Q: The target is an ArnR1-like winged helix-turn-helix domain-containing protein from Candidatus Bathyarchaeota archaeon.

Target sequence: MVLSRRRSRLELVLGVLRAVRDGVDRPTRVMYAVNLSWRPTQGILGGLVERGLLERFMVEGGKRSRVKYGLTEKGLGVLRYFEGAEALLDTELPTQN

Starting nanobody, numbered sequentially along the chain: QVQLQESGGGLVQPGGSLRLSCAASGRIDNIYSMSWFRQAPGKEREFVATAFLKTGSIFYADSVQGRFTVSRDNAKNTVYLQMNSLKPEDTAVYYCAIRIRIGSGYYKEYWGQGTQVTVSS

Folding the sequences together gives this model.
């Protein structure tokens, strides 16, 4: 039994976007970064591509087909929006002027 | 084929400024985005900024927001990172990368070799 709290779909999506922004761009590495199995990870990545938040791109020069993911402008915008709101609601709400 | 060459790194005191350049060689059409990343020794690579060429939108990491500015010289195929109010935490090798659209949903990504920025008193 894995002892982990249940995450909302929003939490999972934001986690994937953050990982990809910071360079975790191979699907197997994303899987480990967000603590999911292969099929759910592929579902999230595919859905984010379909919604225009991620894009796929090819690994140059390899013999095997390898896909990486990167954030689109829309994906960076979504992440920026939620991180800004999160900061205002949590630790950045001022107790001062 | 595309090759990227970063320059402008160096040693600077805290509070100082540097301007990094990323020059692309060859004929470059369909540039989707140009990005800066950095990596300090023993740390993971970190996003710094991305500029989207068609819309002109620019995104910055929180740690550099308000201090760093991306600009572009279209005539020279060069992107700049102006770094002001530098801190010791900004010490890293800085890399530029571009993504070029090659088909529907497919891009090529090119990376420079990096330029060292050291901020110390």
């Amino acid at each position: 039994m894995v002892l982990s709290r249940r995450r909302s779909r929003l939490e999972l999506v934001l986690g994937v976007l953050r990982a990809v922004r910071d360079g975790v761009d191979r699907p197997t590495r994303v899987m480990y970064a967000v603590n999911l199995s292969w099929r759910p990870t592929q579902g999230i990545l595919g859905g984010l591509v379909e919604r225009g938040l991620l894009e796929r791109f090819m690994v140059e020069g390899g013999k095997r087909s390898r896909v990486k993911y990167g954030l689109t402008e829309k994906g960076l915008g979504v992440l920026r929006y939620f991180e800004g709101a999160e900061a205002l609601l949590d630790t950045e709400l001022p107790t001062q002027n | 084929q595309v090759q990227l060459q970063e320059s402008g790194g160096g040693l600077v005191q805290p509070g100082g400024s540097l301007r990094l350049s990323c020059a692309a060689s060859g004929r470059i059409d369909n540039i989707y985005s140009m990005s800066w990343f950095r990596q300090a020794p023993g740390k993971e690579r970190e996003f710094v900024a991305t500029a989207f060429l068609k819309t002109g939108s620019i995104f910055y990491a929180d740690s550099v927001q308000g201090r760093f500015t991306v600009s572009r010289d279209n005539a020279k195929n060069t992107v700049y990172l102006q770094m002001n109010s530098l801190k010791p935490e900004d010490t890293a090798v800085y890399y530029c990368a571009i993504r070029i659209r090659i088909g529907s949903g497919y891009y090529k990504e090119y990376w420079g070799q990096g330029t060292q920025v050291t901020v110390s008193s």

A: Every structure and outcome here is a computed prediction, not a laboratory measurement.

Q: For the first trial, is the binder mutation I28→T affinity-enhancing, affinity-reducing or affinity-neutral?

A: Affinity-neutral, by prediction. Neither isoleucine nor the more polar threonine makes steady target contact from this CDR1 position. The starting design remains the current lead.

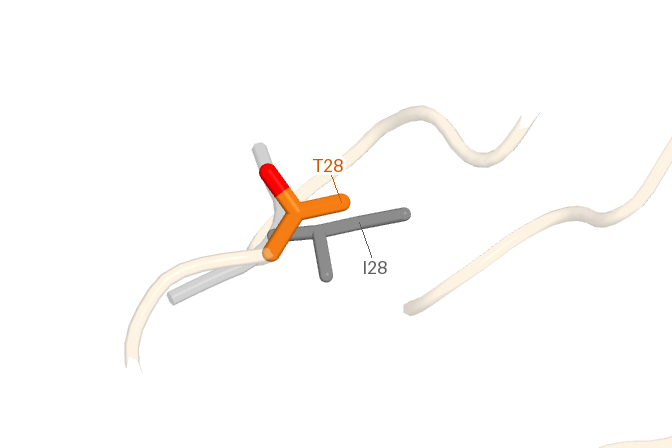
Binder I28→T, with no target residue near enough to draw; close-ups show old side chains in gray, new ones in orange and target residues in blue. Only one of the repeated predictions is pictured each time, with dashes for its possible hydrogen bonds; the text goes by what most predictions agree on, which may be fewer bonds.

Q: What does E109→Q in the binder's CDR3 mean for target engagement?

A: Probably no change. Glutamate grazes target F57 and K68, while neutral glutamine rests against F57 and makes a backbone-to-backbone hydrogen bond with target M58. Binder Y32 and Y110 also gain contacts, but these additions bring no predicted advantage, and the mutation is not kept.

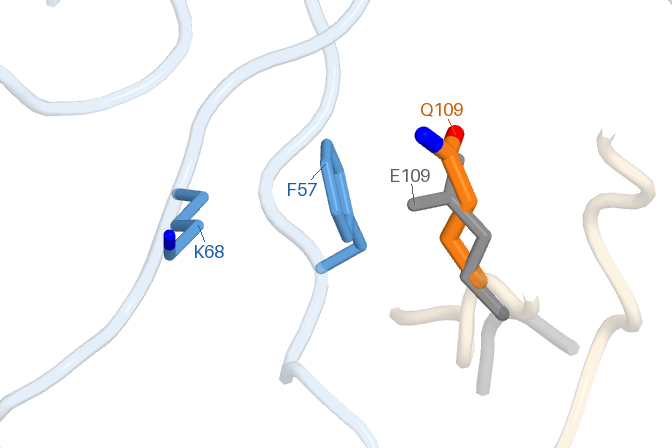
Binder E109→Q with target F57 and K68.

Q: Can I order the binder's CDR2 mutation S57→D without worrying about losing binding?

A: No, predicted binding drops. Serine lies against target E73, a helix residue, and hydrogen-bonds to it. The variant has no reliable pose. In this design's arrangement, aspartate plausibly brings one negative charge too near another.

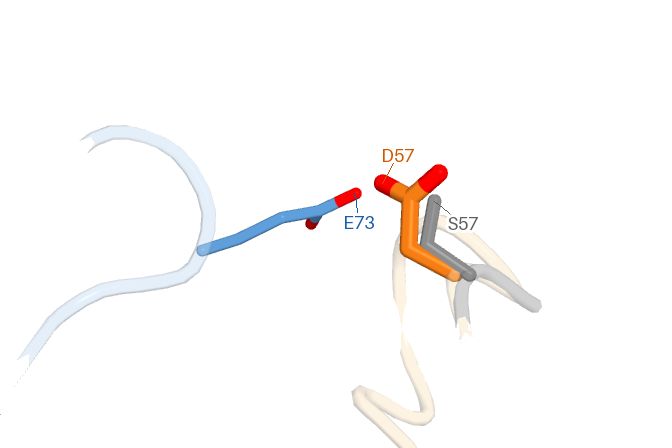
Binder S57→D, overlaid on the earlier pose, with target E73.

Q: Do Y32→F, S57→T, F59→M and Y107→R together disrupt the binder's association with the target?

A: Yes, modelled association is disrupted. In the current lead, binder Y32 touches target E55, and binder Y107 covers target E55 and F57. In CDR2, S57 bonds to target E73, while F59 lies across target E73, L76 and G77. The variant cannot be placed with confidence, and no single mutation can be blamed.

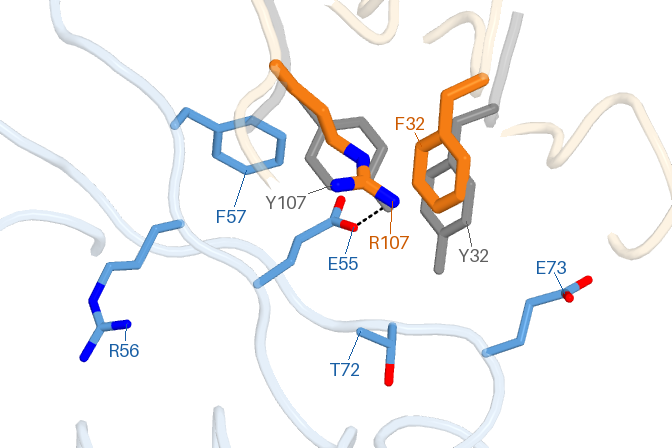
Binder Y107→R and Y32→F with target E55, R56, F57, T72 and E73.

Q: Should the binder with T55→N, S57→D, F59→K and E109→I be considered a downgrade from the current lead?

A: Yes, a large predicted downgrade. The mutations replace both hydroxyl groups that bond to target E73, exchange the ring on target L76 for a charged chain, and alter a light contact with target F57 and K68. No dependable pose emerges. The CDR2 changes are reasonable suspects, though their shares cannot be separated.

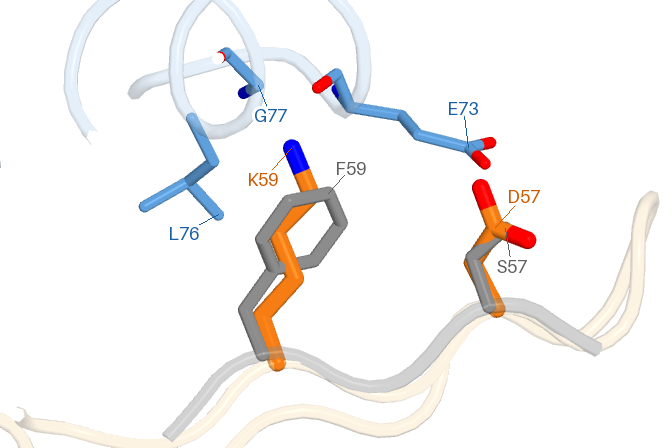
Binder F59→K and S57→D, overlaid on the earlier pose, with target E73, L76 and G77.

Q: True or false: the binder with F59→N alone would outperform the current lead.

A: False, it is predicted to underperform. Phenylalanine spreads over target E73, L76 and G77, whereas the asparagine variant has no well-defined pose. A small polar amide probably cannot replace that broad hydrophobic cover.

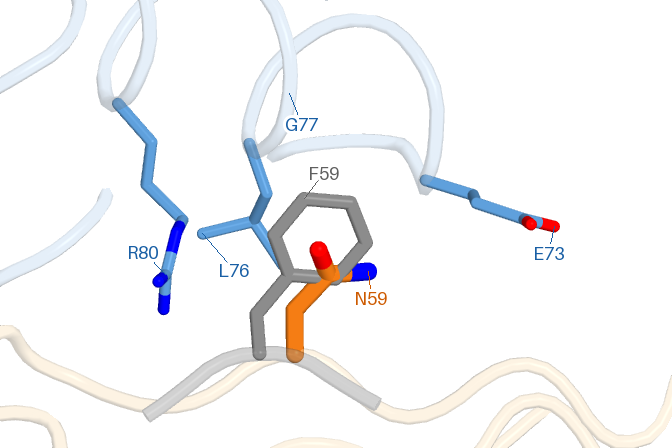
Binder F59→N with target E73, L76, G77 and R80.

Q: How would you categorise Y110→F in the binder's CDR3?

A: As affinity-neutral in the prediction. Neither ring contacts the target consistently in this design, so the tyrosine hydroxyl appears dispensable here. The current lead stays.

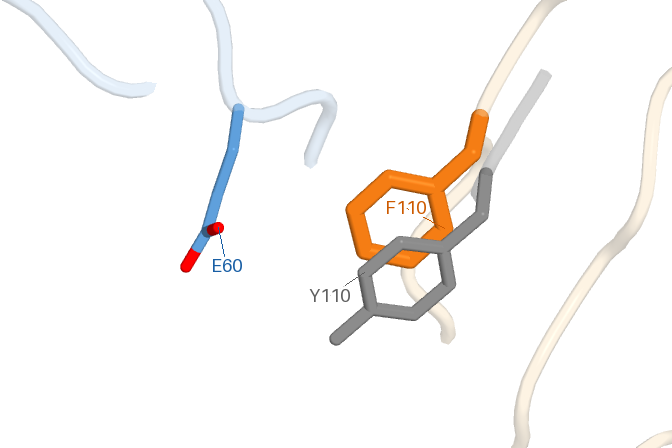
Binder Y110→F with target E60.

Q: What is the consequence of binder S57→I for engagement?

A: Probably weaker engagement. Isoleucine still touches target E73 but cannot make serine's hydrogen bond. The likely cost is a hydrophobic group beside a carboxylate, with no new polar contact to compensate.

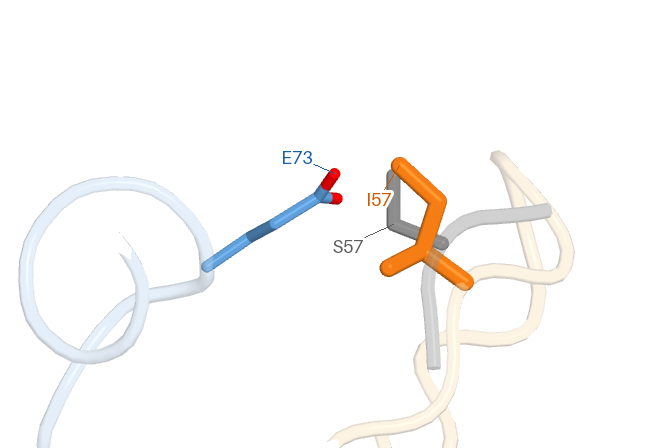
Binder S57→I with target E73.

Q: Can I order Y107→I in the binder's CDR3 without risking binding?

A: Yes, predicted binding improves. Tyrosine sits against target E55 and F57. Isoleucine keeps the F57 contact and adds backbone-to-backbone hydrogen bonds with target M58 and E60. The smaller, β-branched side chain may help CDR3 lie along the target's strand. This variant becomes the current lead.

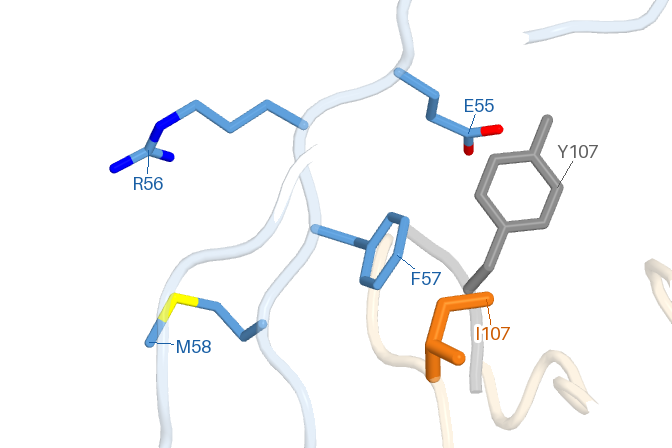
Binder Y107→I with target E55, R56, F57 and M58.

Q: Do binder mutations F52→Y, T55→S, G105→L and K108→N disrupt association?

A: Yes, severely, according to the prediction. Binder F52 nestles against target T72, E73 and L76, but tyrosine only brushes L71, and binder F59 also loses touch with target E73. Serine at binder position 55 preserves the hydrogen bond to E73. In CDR3, leucine, like the glycine it replaces, makes only slight contact, and asparagine loosens the contact with target E60. The added hydroxyl at binder position 52 may fit poorly, but that mutation is not isolated.

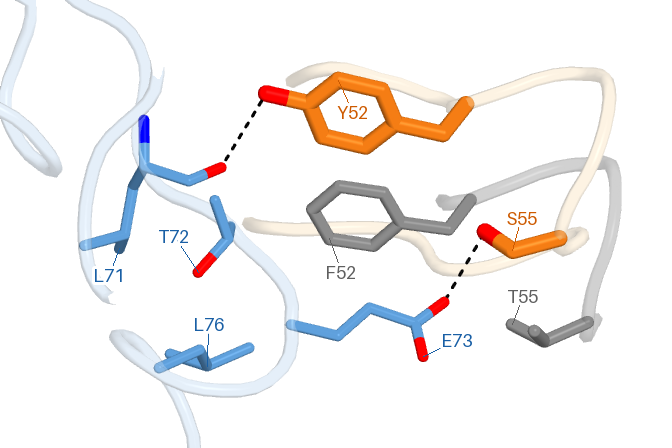
Binder F52→Y and T55→S with target L71, T72, E73 and L76.

Q: Is the binder with Y32→L, T55→S, K108→I and E109→Q a downgrade?

A: No, a predicted upgrade. Leucine gives up the hydrogen bond that binder Y32 now makes to target E55, while serine keeps the bond to target E73. Isoleucine trades lysine's packing on target E60 for light contacts along target M58, V59 and E60. Glutamine loses a salt bridge to target K68 but relieves a like-charge approach to target D25, lies against target F57 and pairs its backbone with target M58 and E60.

Elsewhere, binder R99 takes over from binder R101 in the salt bridge to target E55 and bonds to the backbone of target L71, while binder Y110 reaches target E60. Better strand pairing may explain the gain, but credit belongs to the group, since E109→Q alone was neutral earlier. All four enter the current lead.

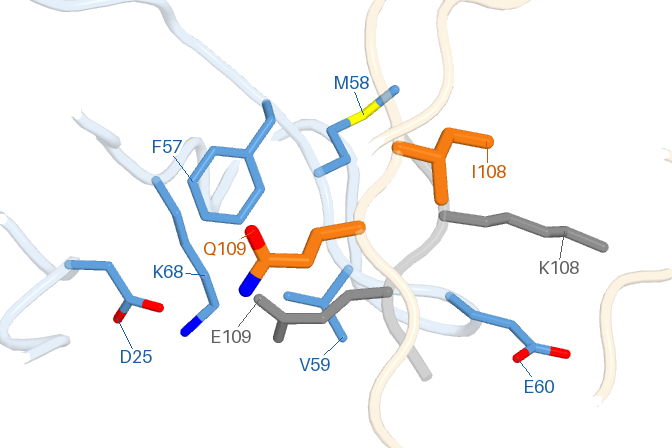
Binder E109→Q and K108→I with target D25, F57, M58, V59, E60 and K68.

Q: True or false: I58→T in the binder's CDR2 would outperform the current lead.

A: True, it is predicted to outperform it. Isoleucine only skims target R80, whereas threonine hydrogen-bonds to it through its own backbone. Binder F59 gains contacts with target R21 and L71, while framework residues R45 and F47 lose contacts around target R21, D22 and G23. Since the new bond does not use the threonine side chain, the benefit may come from how CDR2 settles. The mutation is carried forward.

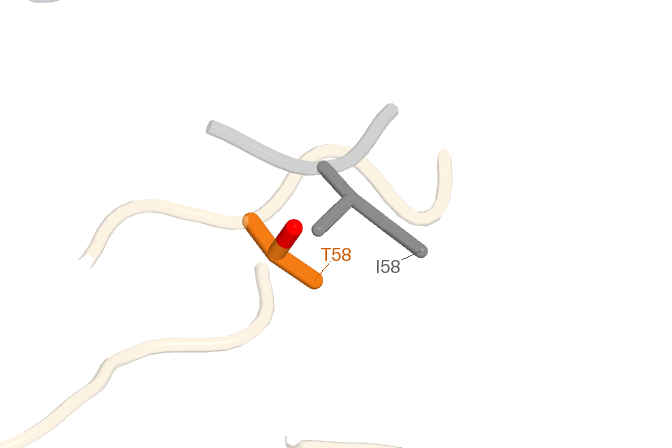
Binder I58→T, with no target residue close enough to be drawn.

Q: How would you categorise the binder combination K54→H, F59→W, R99→M and I107→Q?

A: Strongly affinity-reducing, as modelled. Histidine loses a faint contact with target E73. Tryptophan retains target R21 and L76 but loses L71. Methionine still meets target F57 but cannot form the salt bridge to target E55. Glutamine keeps F57 and backbone pairing with the strand, yet no longer touches E55. Several losses coincide, and none is shown to be decisive.

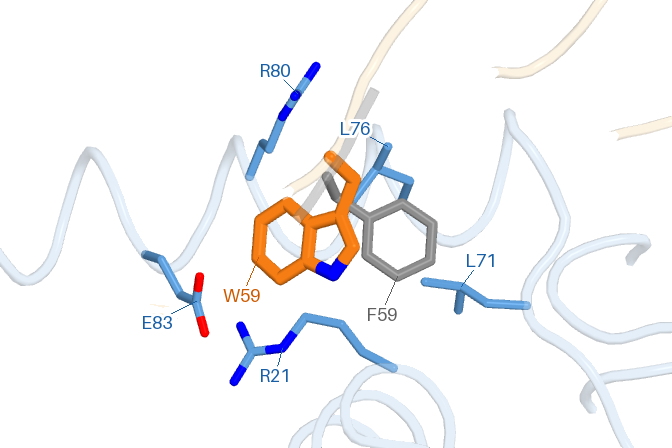
Binder F59→W with target R21, L71, L76, R80 and E83.

Q: What does binder S57→D do to engagement in the current lead?

A: Probably nothing overall. Serine's hydrogen bond to target E73 gives way to a salt bridge with target R80, and binder F47 picks up target G23. The same mutation lowered predicted binding in the starting design, so the intervening changes may let aspartate reach a compensating positive charge. Serine stays.

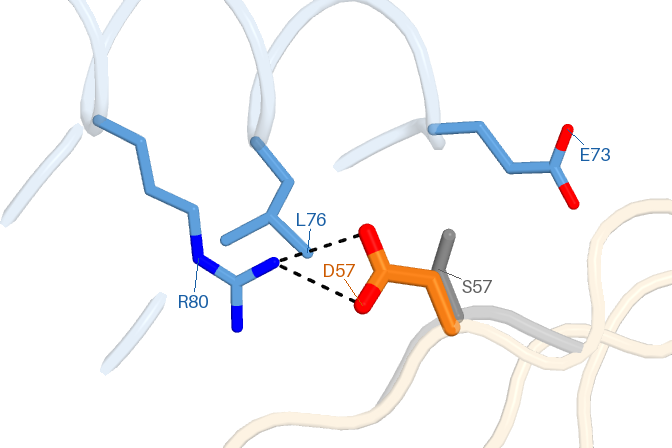
Binder S57→D with target E73, L76 and R80.

Q: Can I order a binder with I28→T, S57→D, Y106→L and I108→L without losing binding?

A: Yes, binding is expected to hold steady. Threonine stays clear of the target, and aspartate again exchanges the target E73 bond for a salt bridge to target R80. Both CDR3 leucines maintain contact with target M58, although binder position 108 loses target E60. Aliphatic packing seems adequate against that methionine. None of the four is adopted.

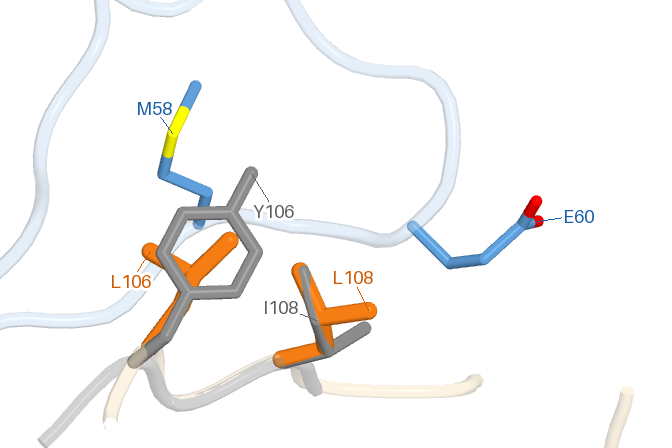
Binder I108→L and Y106→L with target M58 and E60.

Q: Does binder I108→L by itself disrupt association?

A: No, predicted association is unaffected. Isoleucine contacts target M58 and E60, and leucine only M58, which suggests that this side chain's contact with E60 adds little. The current lead keeps isoleucine.

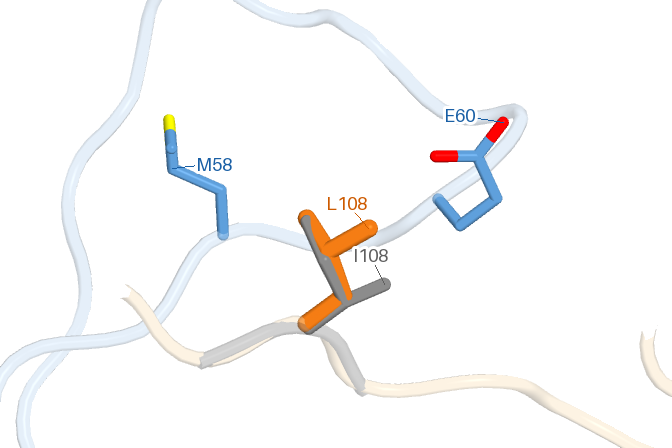
Binder I108→L with target M58 and E60.

Q: Should R99→G in the binder's CDR3 count as a downgrade?

A: No, essentially a lateral move in the prediction. Arginine forms a salt bridge with target E55 and leans on target F57, while glycine makes no lasting contact. The lost contacts do not explain the tie. The binder also adopts a different pose, so this says little about whether the original pose can spare arginine. R99 is retained.

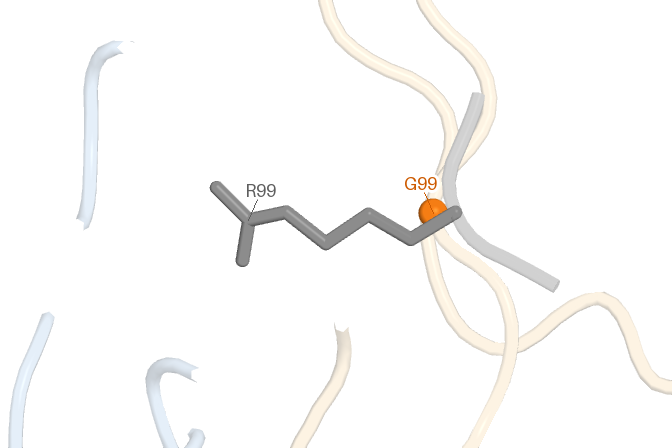
Binder R99→G, with the old binder overlaid on the new pose and no target residue near enough to draw.

Q: True or false: the binder with F52→Y, S55→W, R99→Q and Y110→S would outperform the current lead.

A: False, it is predicted to underperform by a wide margin. The mutations alter the ring seated on target L71, T72, E73 and L76, put a bulky indole where serine bonds to E73, and remove the charge facing target E55 and the ring on target E60. No trustworthy pose results. Both variants containing F52→Y fare badly, but each carries three other mutations.

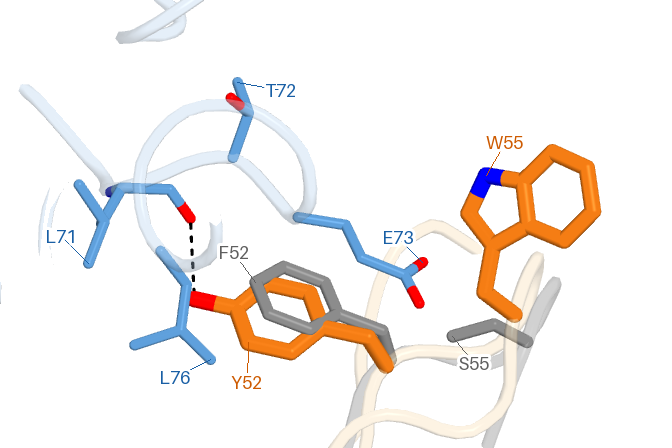
Binder F52→Y and S55→W with target L71, T72, E73 and L76.

Q: Which design is best overall?

A: The one carrying Y32→L, T55→S, I58→T, Y107→I, K108→I and E109→Q. Its predicted binding is far better than the starting design's, and its interface is modelled with confidence.

Final sequence: QVQLQESGGGLVQPGGSLRLSCAASGRIDNILSMSWFRQAPGKEREFVATAFLKSGSTFYADSVQGRFTVSRDNAKNTVYLQMNSLKPEDTAVYYCAIRIRIGSGYIIQYWGQGTQVTVSS

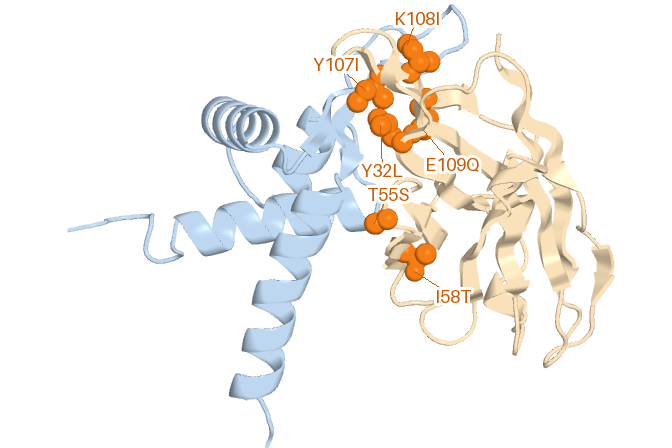
The whole final complex, with the target pale blue, the binder pale orange and side chains that differ from the start shown as orange spheres.

Q: What does this target want from a binder?

A: The predictions favor two main contact regions. In CDR2, they favor phenylalanines at binder positions 52 and 59 covering target L71 and L76, with small hydroxyl side chains at 55 and 57 bonding to target E73. Threonine is preferred to isoleucine at binder position 58, where the backbone meets target R80.

In CDR3, they favor backbone pairing with target M58 and E60 through binder I107 and Q109, with isoleucine preferred to tyrosine at 107. Hydrophobic side chains at binder positions 106 and 108 cover target M58, and leucine is tolerated at both. Binder R99 pairs with target E55, though its necessity is unresolved.

The predictions argue against a small polar residue at binder position 59, a hydrophobic one at 57, and aspartate at 57 unless it can reach target R80. Tyrosine at binder position 52 and tryptophan at 55 or 59 also deserve caution, although the evidence against them comes only from combined mutations.